Side-chain substitutions in a nanobody against a bacterial chondroitin polymerase

The target, a bacterial chondroitin polymerase: MSIDVSVVIPMYNSEDTIVRALQSVVQQTYQGNVEIIVVNDGSQDNSENEVIAFKQAYPQVDLKLISQPNGGVSKARNTGLRNASGMVIALLDSDDEWLANKLEWQLPYLRSDIDFVTCLRNNDRIGFPYKLIDDKFASVTLRKLMIKVVGQTSTAVFKRSILERIGLFDENQKYSEDANYWMKASRVANMVILNKKLVITGGGKPSVGFSGLSSNIAGMEQGVQKNIKEMYTLRYINIFEYFFFRMFSRLKYVVRKLKYK

The starting nanobody, numbered sequentially along its chain: EVQLVESGGGLVQPGRSLTLSCAASGFTVSNSVMGWYRQAPGKQRELVALIAEEGTYYADSVKGRFTISRDNAKNSIYLQMNSLRPEDTALYYCAKINPALGILSASGVDYWGQGTQVTVSS

In silico complex, binder last:
């Protein structure tokens, strides 16, 4: 029997959240064949033992646990992607949670020329530069992503065939690694974002400041600038667009720093 | 209101057996994740055995000696404890577990019973 969906879950020190993430997959209304691949990226807490206990408590669930030395979230995702056998890949971070109807809503879109489907999380709304079609979804293109990144990682569901064209996540990128992958995918895949909330991230709370988050804001800007440079190097944007997006991102970064002081 | 009532604890000699019982009210055991925890003197409360809708879990220290079971008609769970050792001496608690908060962690327990003492000594 073939696997319809491979759910890839990178895990590091997630003892308090990993079982909730796993349960949100098991409780999906979608009735097809789903495999779950948890990649334990060298956790030092009880995360690994929580997954082992889950497998024993729910023995009918097709769950594979792979352990590796700590290498970062992109390396863990890539390990999961390499071991995925499903026609479709779905991403889920170990601290996030799917709503029960997520796969049921997203998978029908992949039966068409759409290759990559995201959705809304928490209280997010679709706005500029994205334009809704019949209030249902918006096309996601490289230049729109460079203005405003959409499609939080745990929202993503895409045809596994995309991996053959764009490869795997950049294991050397610590910040904005999902946006890097999305930008590359937008060049070879028909990407959309659904106007439907199907994911809860961060326990439903928006990201807010914080003494440690000023270094995260700077790290995110560094990742964004790296992505802009890479799109220029790959000839996906021209020199004028390159300078525009670098300046645009720098201005947003300054505003963000002032807003959260 | 949710209630968990344990029984069956006592003083036993090493190598003997005991059966703990937990009668539940205010919810349906068959639709719940239930477990037995224990707390030895000076130690933290630890999961001993868990039963979910279609599977079970046992701590390594009791695997092969203890068996958790469920009687849906009596809305109860049981812990059969065989080949008891002095290190099994503890206060044993019946628990209703919210697995979304973690299976192994005591902070994942929605409701606790009052506990029943098991003492293994010669």
């Amino acid at each position: 029997m073939s696997i319809d969906v491979s759910v890839v879950i990178p895990m590091y020190n997630s003892e308090d959240t990993i079982v909730r993430a796993l349960q949100s997959v098991v409780q999906q209304t979608y009735q097809g064949n789903v495999e779950i691949i948890v990649v334990n990226d060298g956790s030092q807490d009880n995360s690994e033992n929580e997954v082992i206990a889950f497998k024993q408590a729910y023995p009918q669930v097709d769950l594979k646990l792979i352990s590796q030395p700590n290498g970062g979230v992109s390396k863990a995702r890539n390990t999961g992607l390499r071991n995925a056998s499903g026609m479709v890949i779905a991403l889920l971070d170990s601290d996030d949670e799917w709503l029960a109807n997520k796969l049921e809503w997203q998978l029908p879109y992949l039966r068409s020329d759409i290759d990559f489907v995201t959705c809304l999380r928490n209280n997010d709304r679709i706005g500029f530069p994205y334009k809704l079609i019949d209030d249902k979804f918006a096309s996601v293109t490289l230049r729109k992503l460079m203005i405003k990144v959409v499609g939080q990682t745990s929202t993503a569901v895409f045809k596994r065939s995309i991996l053959e064209r764009i490869g795997l996540f950049d294991e050397n990128q610590k910040y904005s690694e999902d946006a890097n992958y999305w930008m590359k995918a937008s060049r070879v895949a028909n990407m959309v974002i659904l106007n439907k909330k199907l994911v809860i991230t961060g326990g439903g709370k928006p990201s807010v400041g914080f003494s440690g988050l000023s270094s995260n804001i700077a790290g995110m800007e560094q990742g964004v600038q790296k992505n802009i440079k890479e799109m220029y190097t790959l000839r996906y944007i021209n020199i004028f667009e390159y300078f525009f997006f670098r300046m645009f991102s720098r201005l947003k970064y300054v505003v963000r720093k002032l807003k959260y002081k | 209101e949710v209630q968990l009532v344990e029984s069956g604890g006592g003083l036993v000699q090493p190598g003997r057996s005991l059966t703990l019982s937990c009668a539940a009210s205010g919810f349906t055991v068959s639709n719940s994740v239930m477990g037995w925890y224990r707390q030895a003197p000076g130690k933290q409360r630890e999961l001993v055995a868990l039963i979910a809708e279609e599977g079970t879990y046992y701590a390594d220290s009791v695997k092969g000696r203890f068996t958790i079971s469920r009687d849906n008609a009596k809305n109860s769970i049981y812990l059969q404890m065989n080949s008891l050792r002095p290190e099994d001496t503890a206060l044993y608690y019946c628990a209703k577990i919210n697995p979304a908060l973690g299976i192994l962690s005591a902070s994942g327990v929605d409701y606790w019973g009052q506990g029943t003492q098991v003492t293994v000594s010669s």

All structures and binding effects described here are computed, and none has been measured in the laboratory.

The predicted affinity of the E54L+L104R variant comes out far behind that of the starting design, which is the initial reference. In the reference, binder E54 in CDR2 rests against target Q60. Binder L104 in CDR3 lies on target helix residues N49, E50 and A53, with a backbone hydrogen bond to E50. The variant has no reliably modelled position on the target, and the loss cannot be apportioned between its two substitutions.

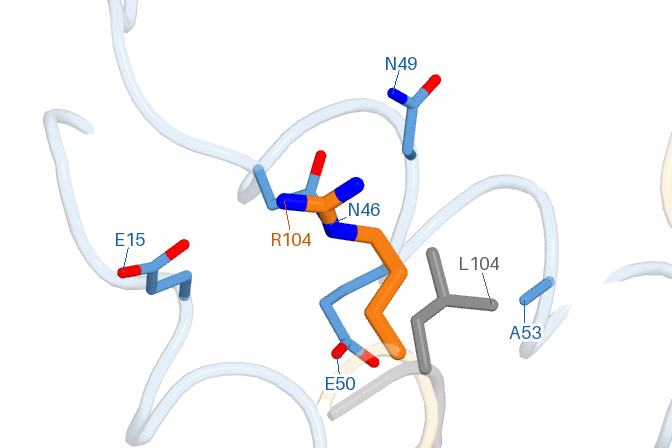
L104R overlaid on the earlier design's pose, with the old side chain gray, the new one orange and target E15, N46, N49, E50 and A53 blue. These views use one predicted model apiece and draw its polar contacts as dashes; the text counts only contacts that most of the models share.

The T56L+L104P change is predicted to hurt binding severely. Binder T56 in CDR2 only grazes target Q56 and A57, whereas L104 is closely engaged with the helix. Proline restricts the backbone and lacks an amide hydrogen, so it could disturb the hydrogen bond to target E50. The variant yields no dependable complex in which to check this.

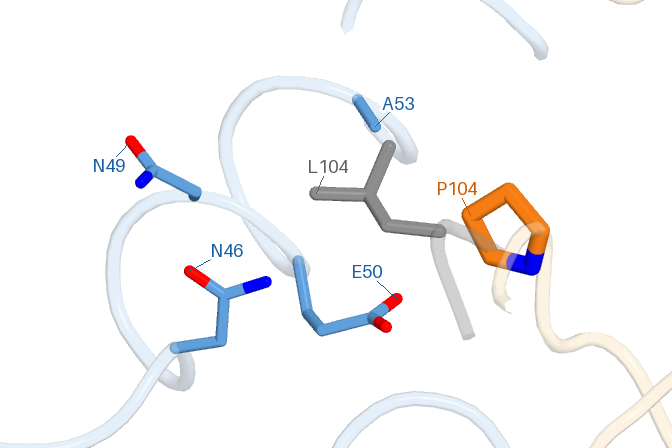
L104P superimposed on the earlier pose, beside target N46, N49, E50 and A53.

Relative to the reference, L104F seems in the predictions to strongly disfavor complex formation. Leucine's fit against target N49, E50 and A53 gives way to an uncertain binding arrangement. Since phenylalanine is also hydrophobic, the result suggests that this site selects for size and shape as well.

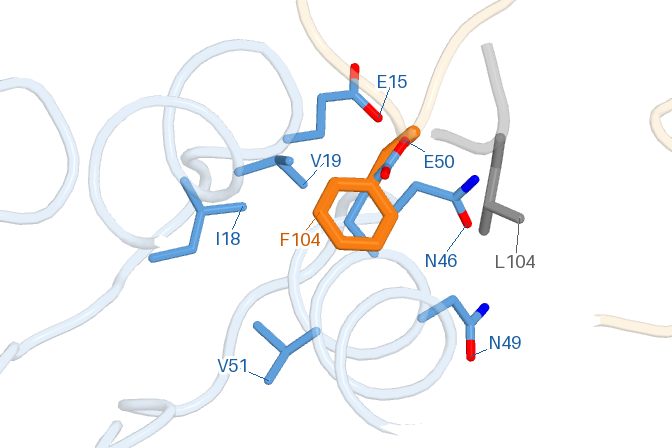
L104F placed on the earlier pose, among target residues including E15, V19, N46, N49 and E50.

If T56A+I103Y goes ahead, the reference is expected to remain by far the better binder. Binder I103 in CDR3 sits against a nonpolar patch formed by target V19, A53 and F54, while its backbone hydrogen-bonds to E50. No convincing complex emerges for the variant. Tyrosine may be too long or too polar for the patch, although a contribution from the peripheral T56A cannot be excluded.

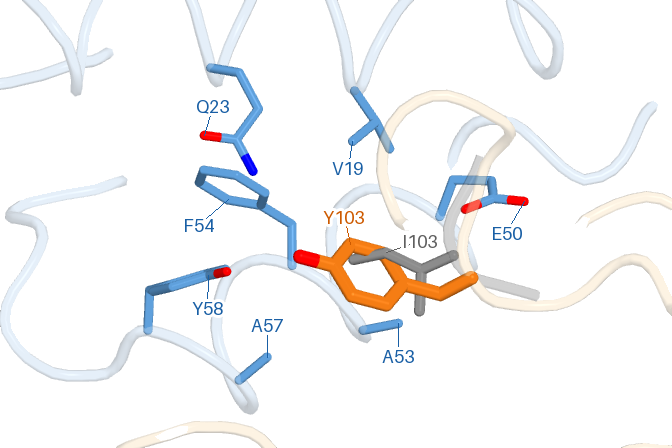
I103Y with target V19, Q23, E50, A53, F54, A57 and Y58.

The computed affinity of the single variant L104R falls far behind that of the reference, and its placement on the target is unresolved. This substitution is therefore damaging even without E54L. Arginine might look like a natural partner for target E50, but a long, charged chain apparently cannot replace leucine's compact packing on the helix.

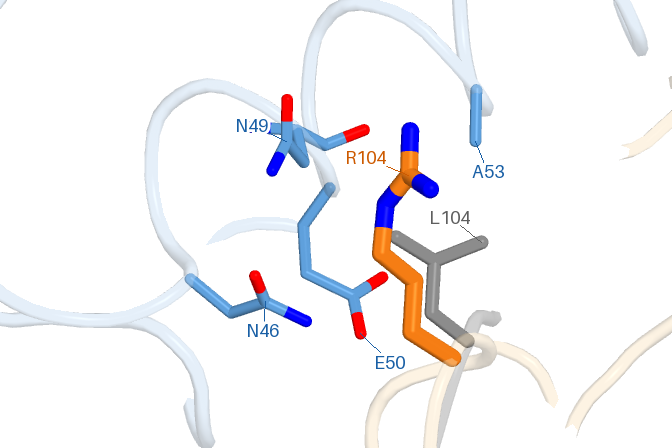
L104R laid over the earlier pose, near target N46, N49, E50 and A53.

The I103L change greatly helps predicted binding, and this variant becomes the reference. Leucine meets the same target residues as isoleucine, V19, A53 and F54, and keeps the backbone hydrogen bond to E50, so the contacts alone do not explain the gain. Moving the side-chain branch one carbon farther from the backbone may let the residue settle more comfortably into the patch.

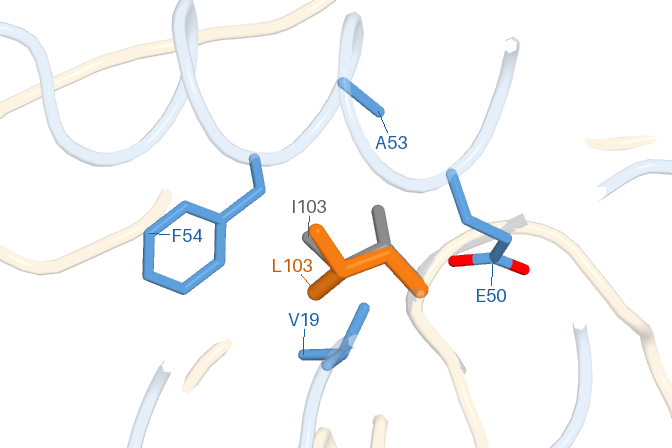
I103L with target V19, E50, A53 and F54.

Relative to the new reference, L104R is predicted to disfavor complex formation sharply. Where leucine lies along target N49, E50 and A53, arginine again leaves no trustworthy model of the interface. The improvement at neighbouring binder position 103 evidently does not compensate.

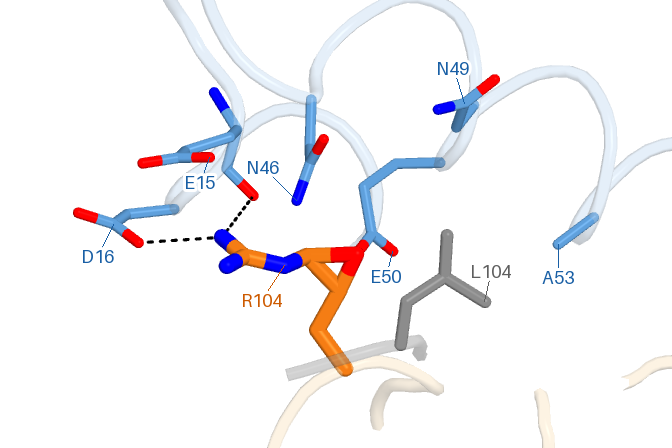
L104R with target E15, D16, N46, N49, E50 and A53.

If A100W+L104N is introduced, the reference is expected to stay much the stronger binder. The small binder residue A100 in CDR3 fits against target R20, where tryptophan might be crowded. Asparagine is close to leucine in size but brings a polar amide to the helix contact at binder position 104. Either could account for the loss, and the variant's own contacts cannot be assigned.

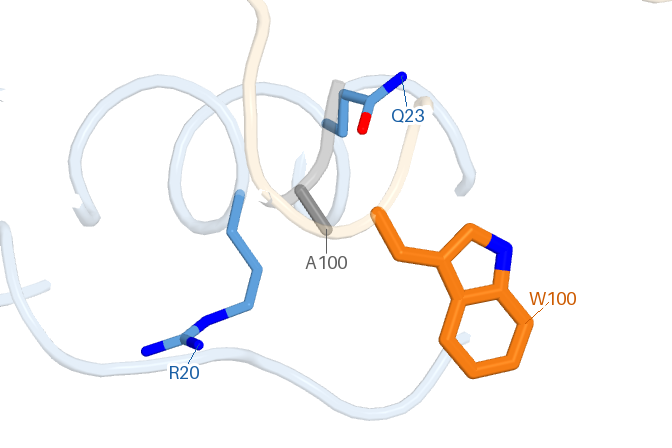
A100W superimposed on the earlier pose, beside target R20 and Q23.

The modelled affinity of the T56R variant comes out about even with that of the reference, which is retained. Arginine, like threonine, only brushes target Q56 and A57. This edge position apparently has room for a larger, charged side chain but offers it no useful partner.

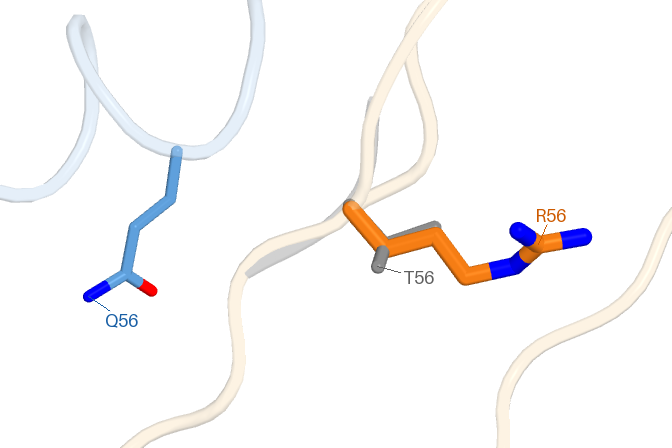
T56R beside target Q56.

The G102F change is computed to hurt binding badly. Binder G102 in CDR3 makes only glancing contact with target E15, V19 and E50, and with phenylalanine there the complex is poorly defined. An aromatic ring may be a poor match for these largely acidic surroundings, or may not fit the loop as it is arranged here.

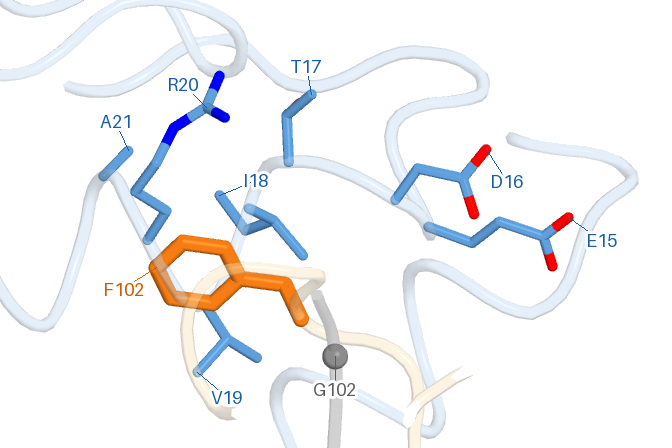
G102F overlaid on the earlier pose, alongside target residues E15 through A21.

Relative to the reference, L101G+G102R is predicted to favor complex formation, and the pair joins I103L in a new reference. Binder R102 now lies against target E15, D16 and E50 and forms salt bridges with them, engaging an acidic cluster that glycine leaves almost unused. Binder position 101 trades a faint contact with target D16 for one with V19. Nearby, binder P99 exchanges its packing against target Q23 for a backbone hydrogen bond, and binder A100 gains a backbone-to-backbone hydrogen bond with target R20. Charge pairing is a plausible source of the gain, but G101 may also help the loop adjust, and neither substitution is tested alone.

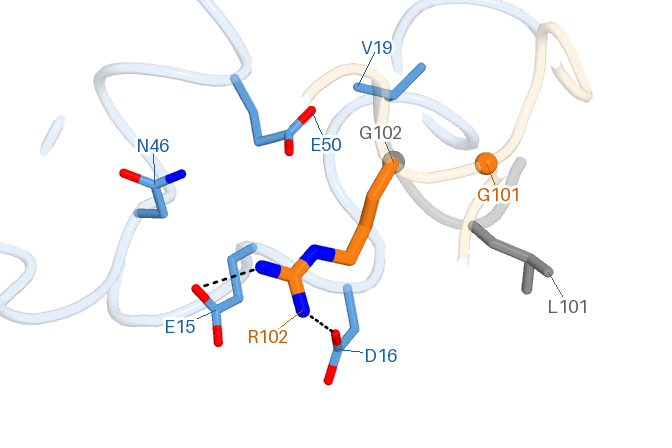
L101G+G102R with target E15, D16, V19, N46 and E50.

If D110E goes ahead, the reference is expected to be roughly matched as a binder, so the substitution is not carried forward. Neither aspartate nor glutamate at this CDR3 position makes lasting contact with the target. Keeping the charge while adding a methylene group presumably changes little.

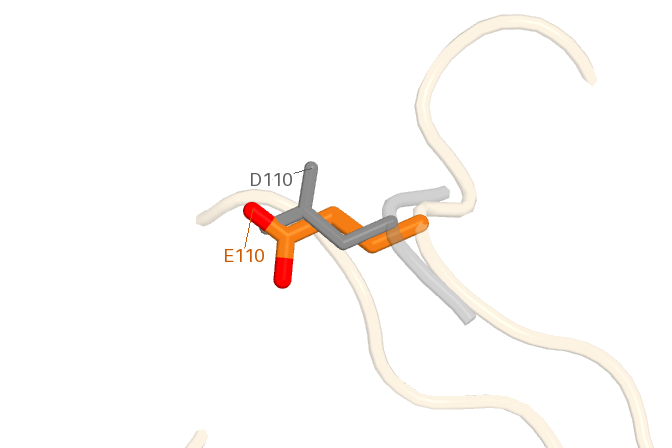
D110E, with no target residue close enough to be drawn.

The predicted affinity of the R102G+L104R variant, set against the reference, comes out far behind. The pair removes the side chain that bridges to target E15, D16 and E50 along with the leucine on the helix, and no credible bound arrangement remains. An arginine two positions along the loop does not appear to serve the same purpose. Because L104R is harmful alone in earlier backgrounds, the separate cost of R102G is unknown.

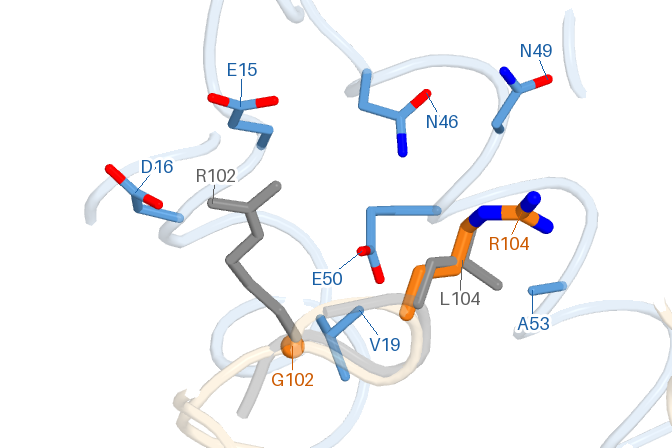
R102G+L104R placed on the earlier pose, with target E15, D16, V19, N46, N49, E50 and A53.

The V33Y+R102N change weakens modelled binding greatly and leaves the interface undetermined. Asparagine is short and neutral, so it cannot reproduce arginine's salt bridges to the target's acidic cluster. That is a likely cost, but binder V33 in CDR1 skims target Y58, and a bulky tyrosine there could also interfere.

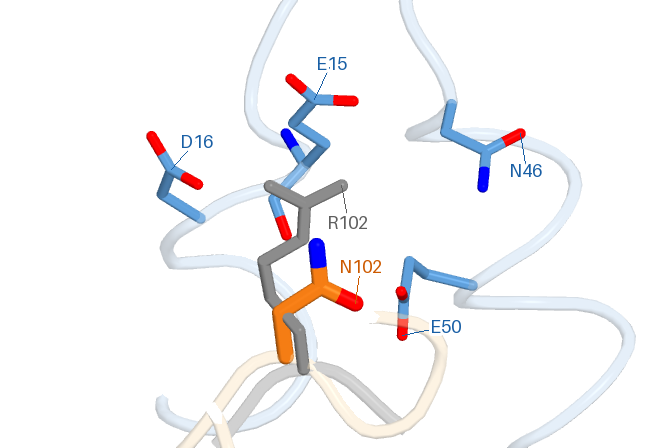
R102N laid over the earlier pose, near target E15, D16, N46 and E50.

Relative to the reference, P99W+L103N is computed to disfavor complex formation heavily, with no reliable geometry for the variant. Replacing the rigid binder P99 may alter the CDR3 backbone that hydrogen-bonds to target Q23. Asparagine at binder position 103 would present a polar group to nonpolar target V19, A53 and F54. The two effects cannot be separated.

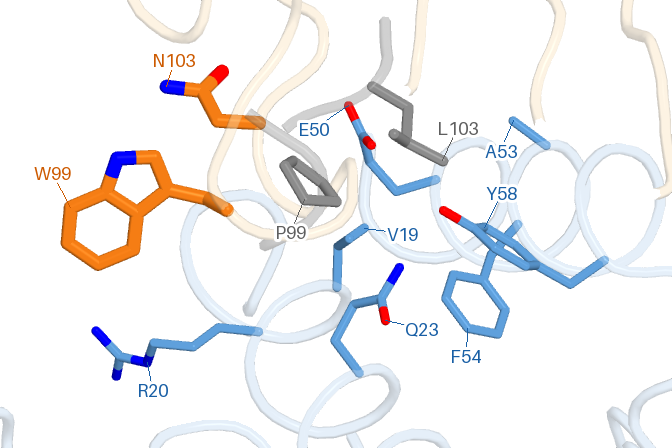
P99W+L103N superimposed on the earlier pose, with target V19, R20, Q23, E50, A53, F54 and Y58.

If V29F is introduced, the reference is predicted to be outperformed as a binder, and this variant takes its place. Neither valine nor phenylalanine at this CDR1 position keeps any steady hold on the target, so the contacts do not explain the gain. An indirect effect on the nanobody's loop structure is possible.

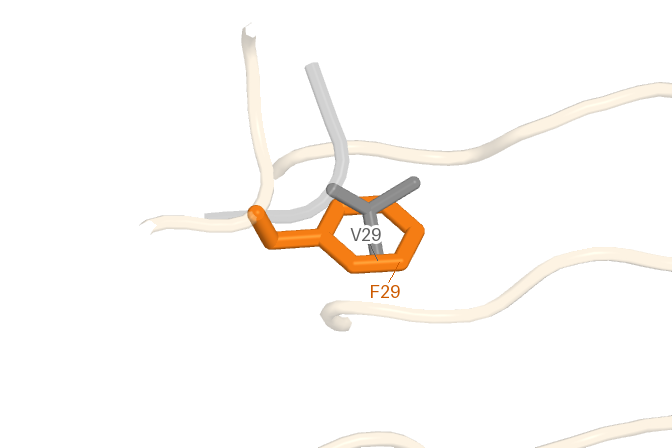
V29F, with no target residue near enough to be shown.

The best design in the series carries V29F+L101G+G102R+I103L. It is predicted to bind far better than the starting nanobody, and its interface is modelled with confidence.

Its sequence is: EVQLVESGGGLVQPGRSLTLSCAASGFTFSNSVMGWYRQAPGKQRELVALIAEEGTYYADSVKGRFTISRDNAKNSIYLQMNSLRPEDTALYYCAKINPAGRLLSASGVDYWGQGTQVTVSS

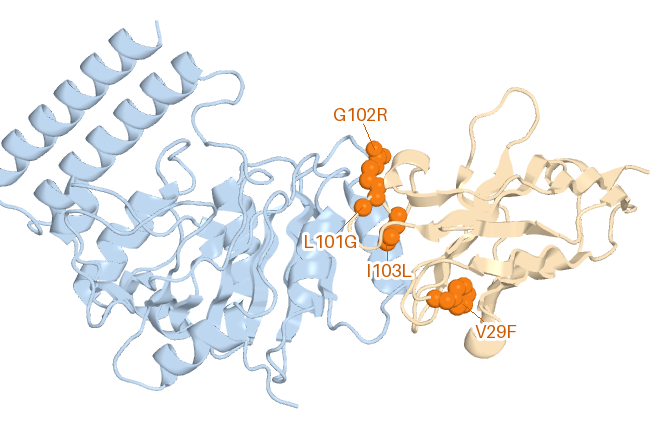
The whole final complex, with the target pale blue, the binder pale orange and the side chains that differ from the start as orange spheres.

The predictions favor a binder whose CDR3 combines charge pairing with closely fitted aliphatic side chains. Arginine at binder position 102, accompanied by glycine at 101, meets target E15, D16 and E50. Leucine at 103 suits the patch of target V19, A53 and F54 much better than isoleucine does, and leucine at 104 covers target N49, E50 and A53. The backbones of both leucines hydrogen-bond to target E50, while those of binder P99 and A100 engage target Q23 and R20, respectively.

CDR2 supplies the rest of the modelled interface. Binder A52 lies against target A57 and Y58, binder E54 hydrogen-bonds to target Q60, binder G55 pairs backbones with target A57, and binder Y57 rests on target A53 and Q56. Outside this core, phenylalanine is favored at binder position 29, while T56R and D110E make little difference.

The predictions argue most clearly against arginine or phenylalanine at binder position 104 and phenylalanine at 102. Proline or asparagine at 104, tyrosine or asparagine at 103, asparagine at 102, tyrosine at 33 and tryptophan at 99 or 100 also warrant caution, though each appears only alongside another substitution. On this surface, positive charge is favored where it can reach the acidic cluster without displacing the leucines beside it.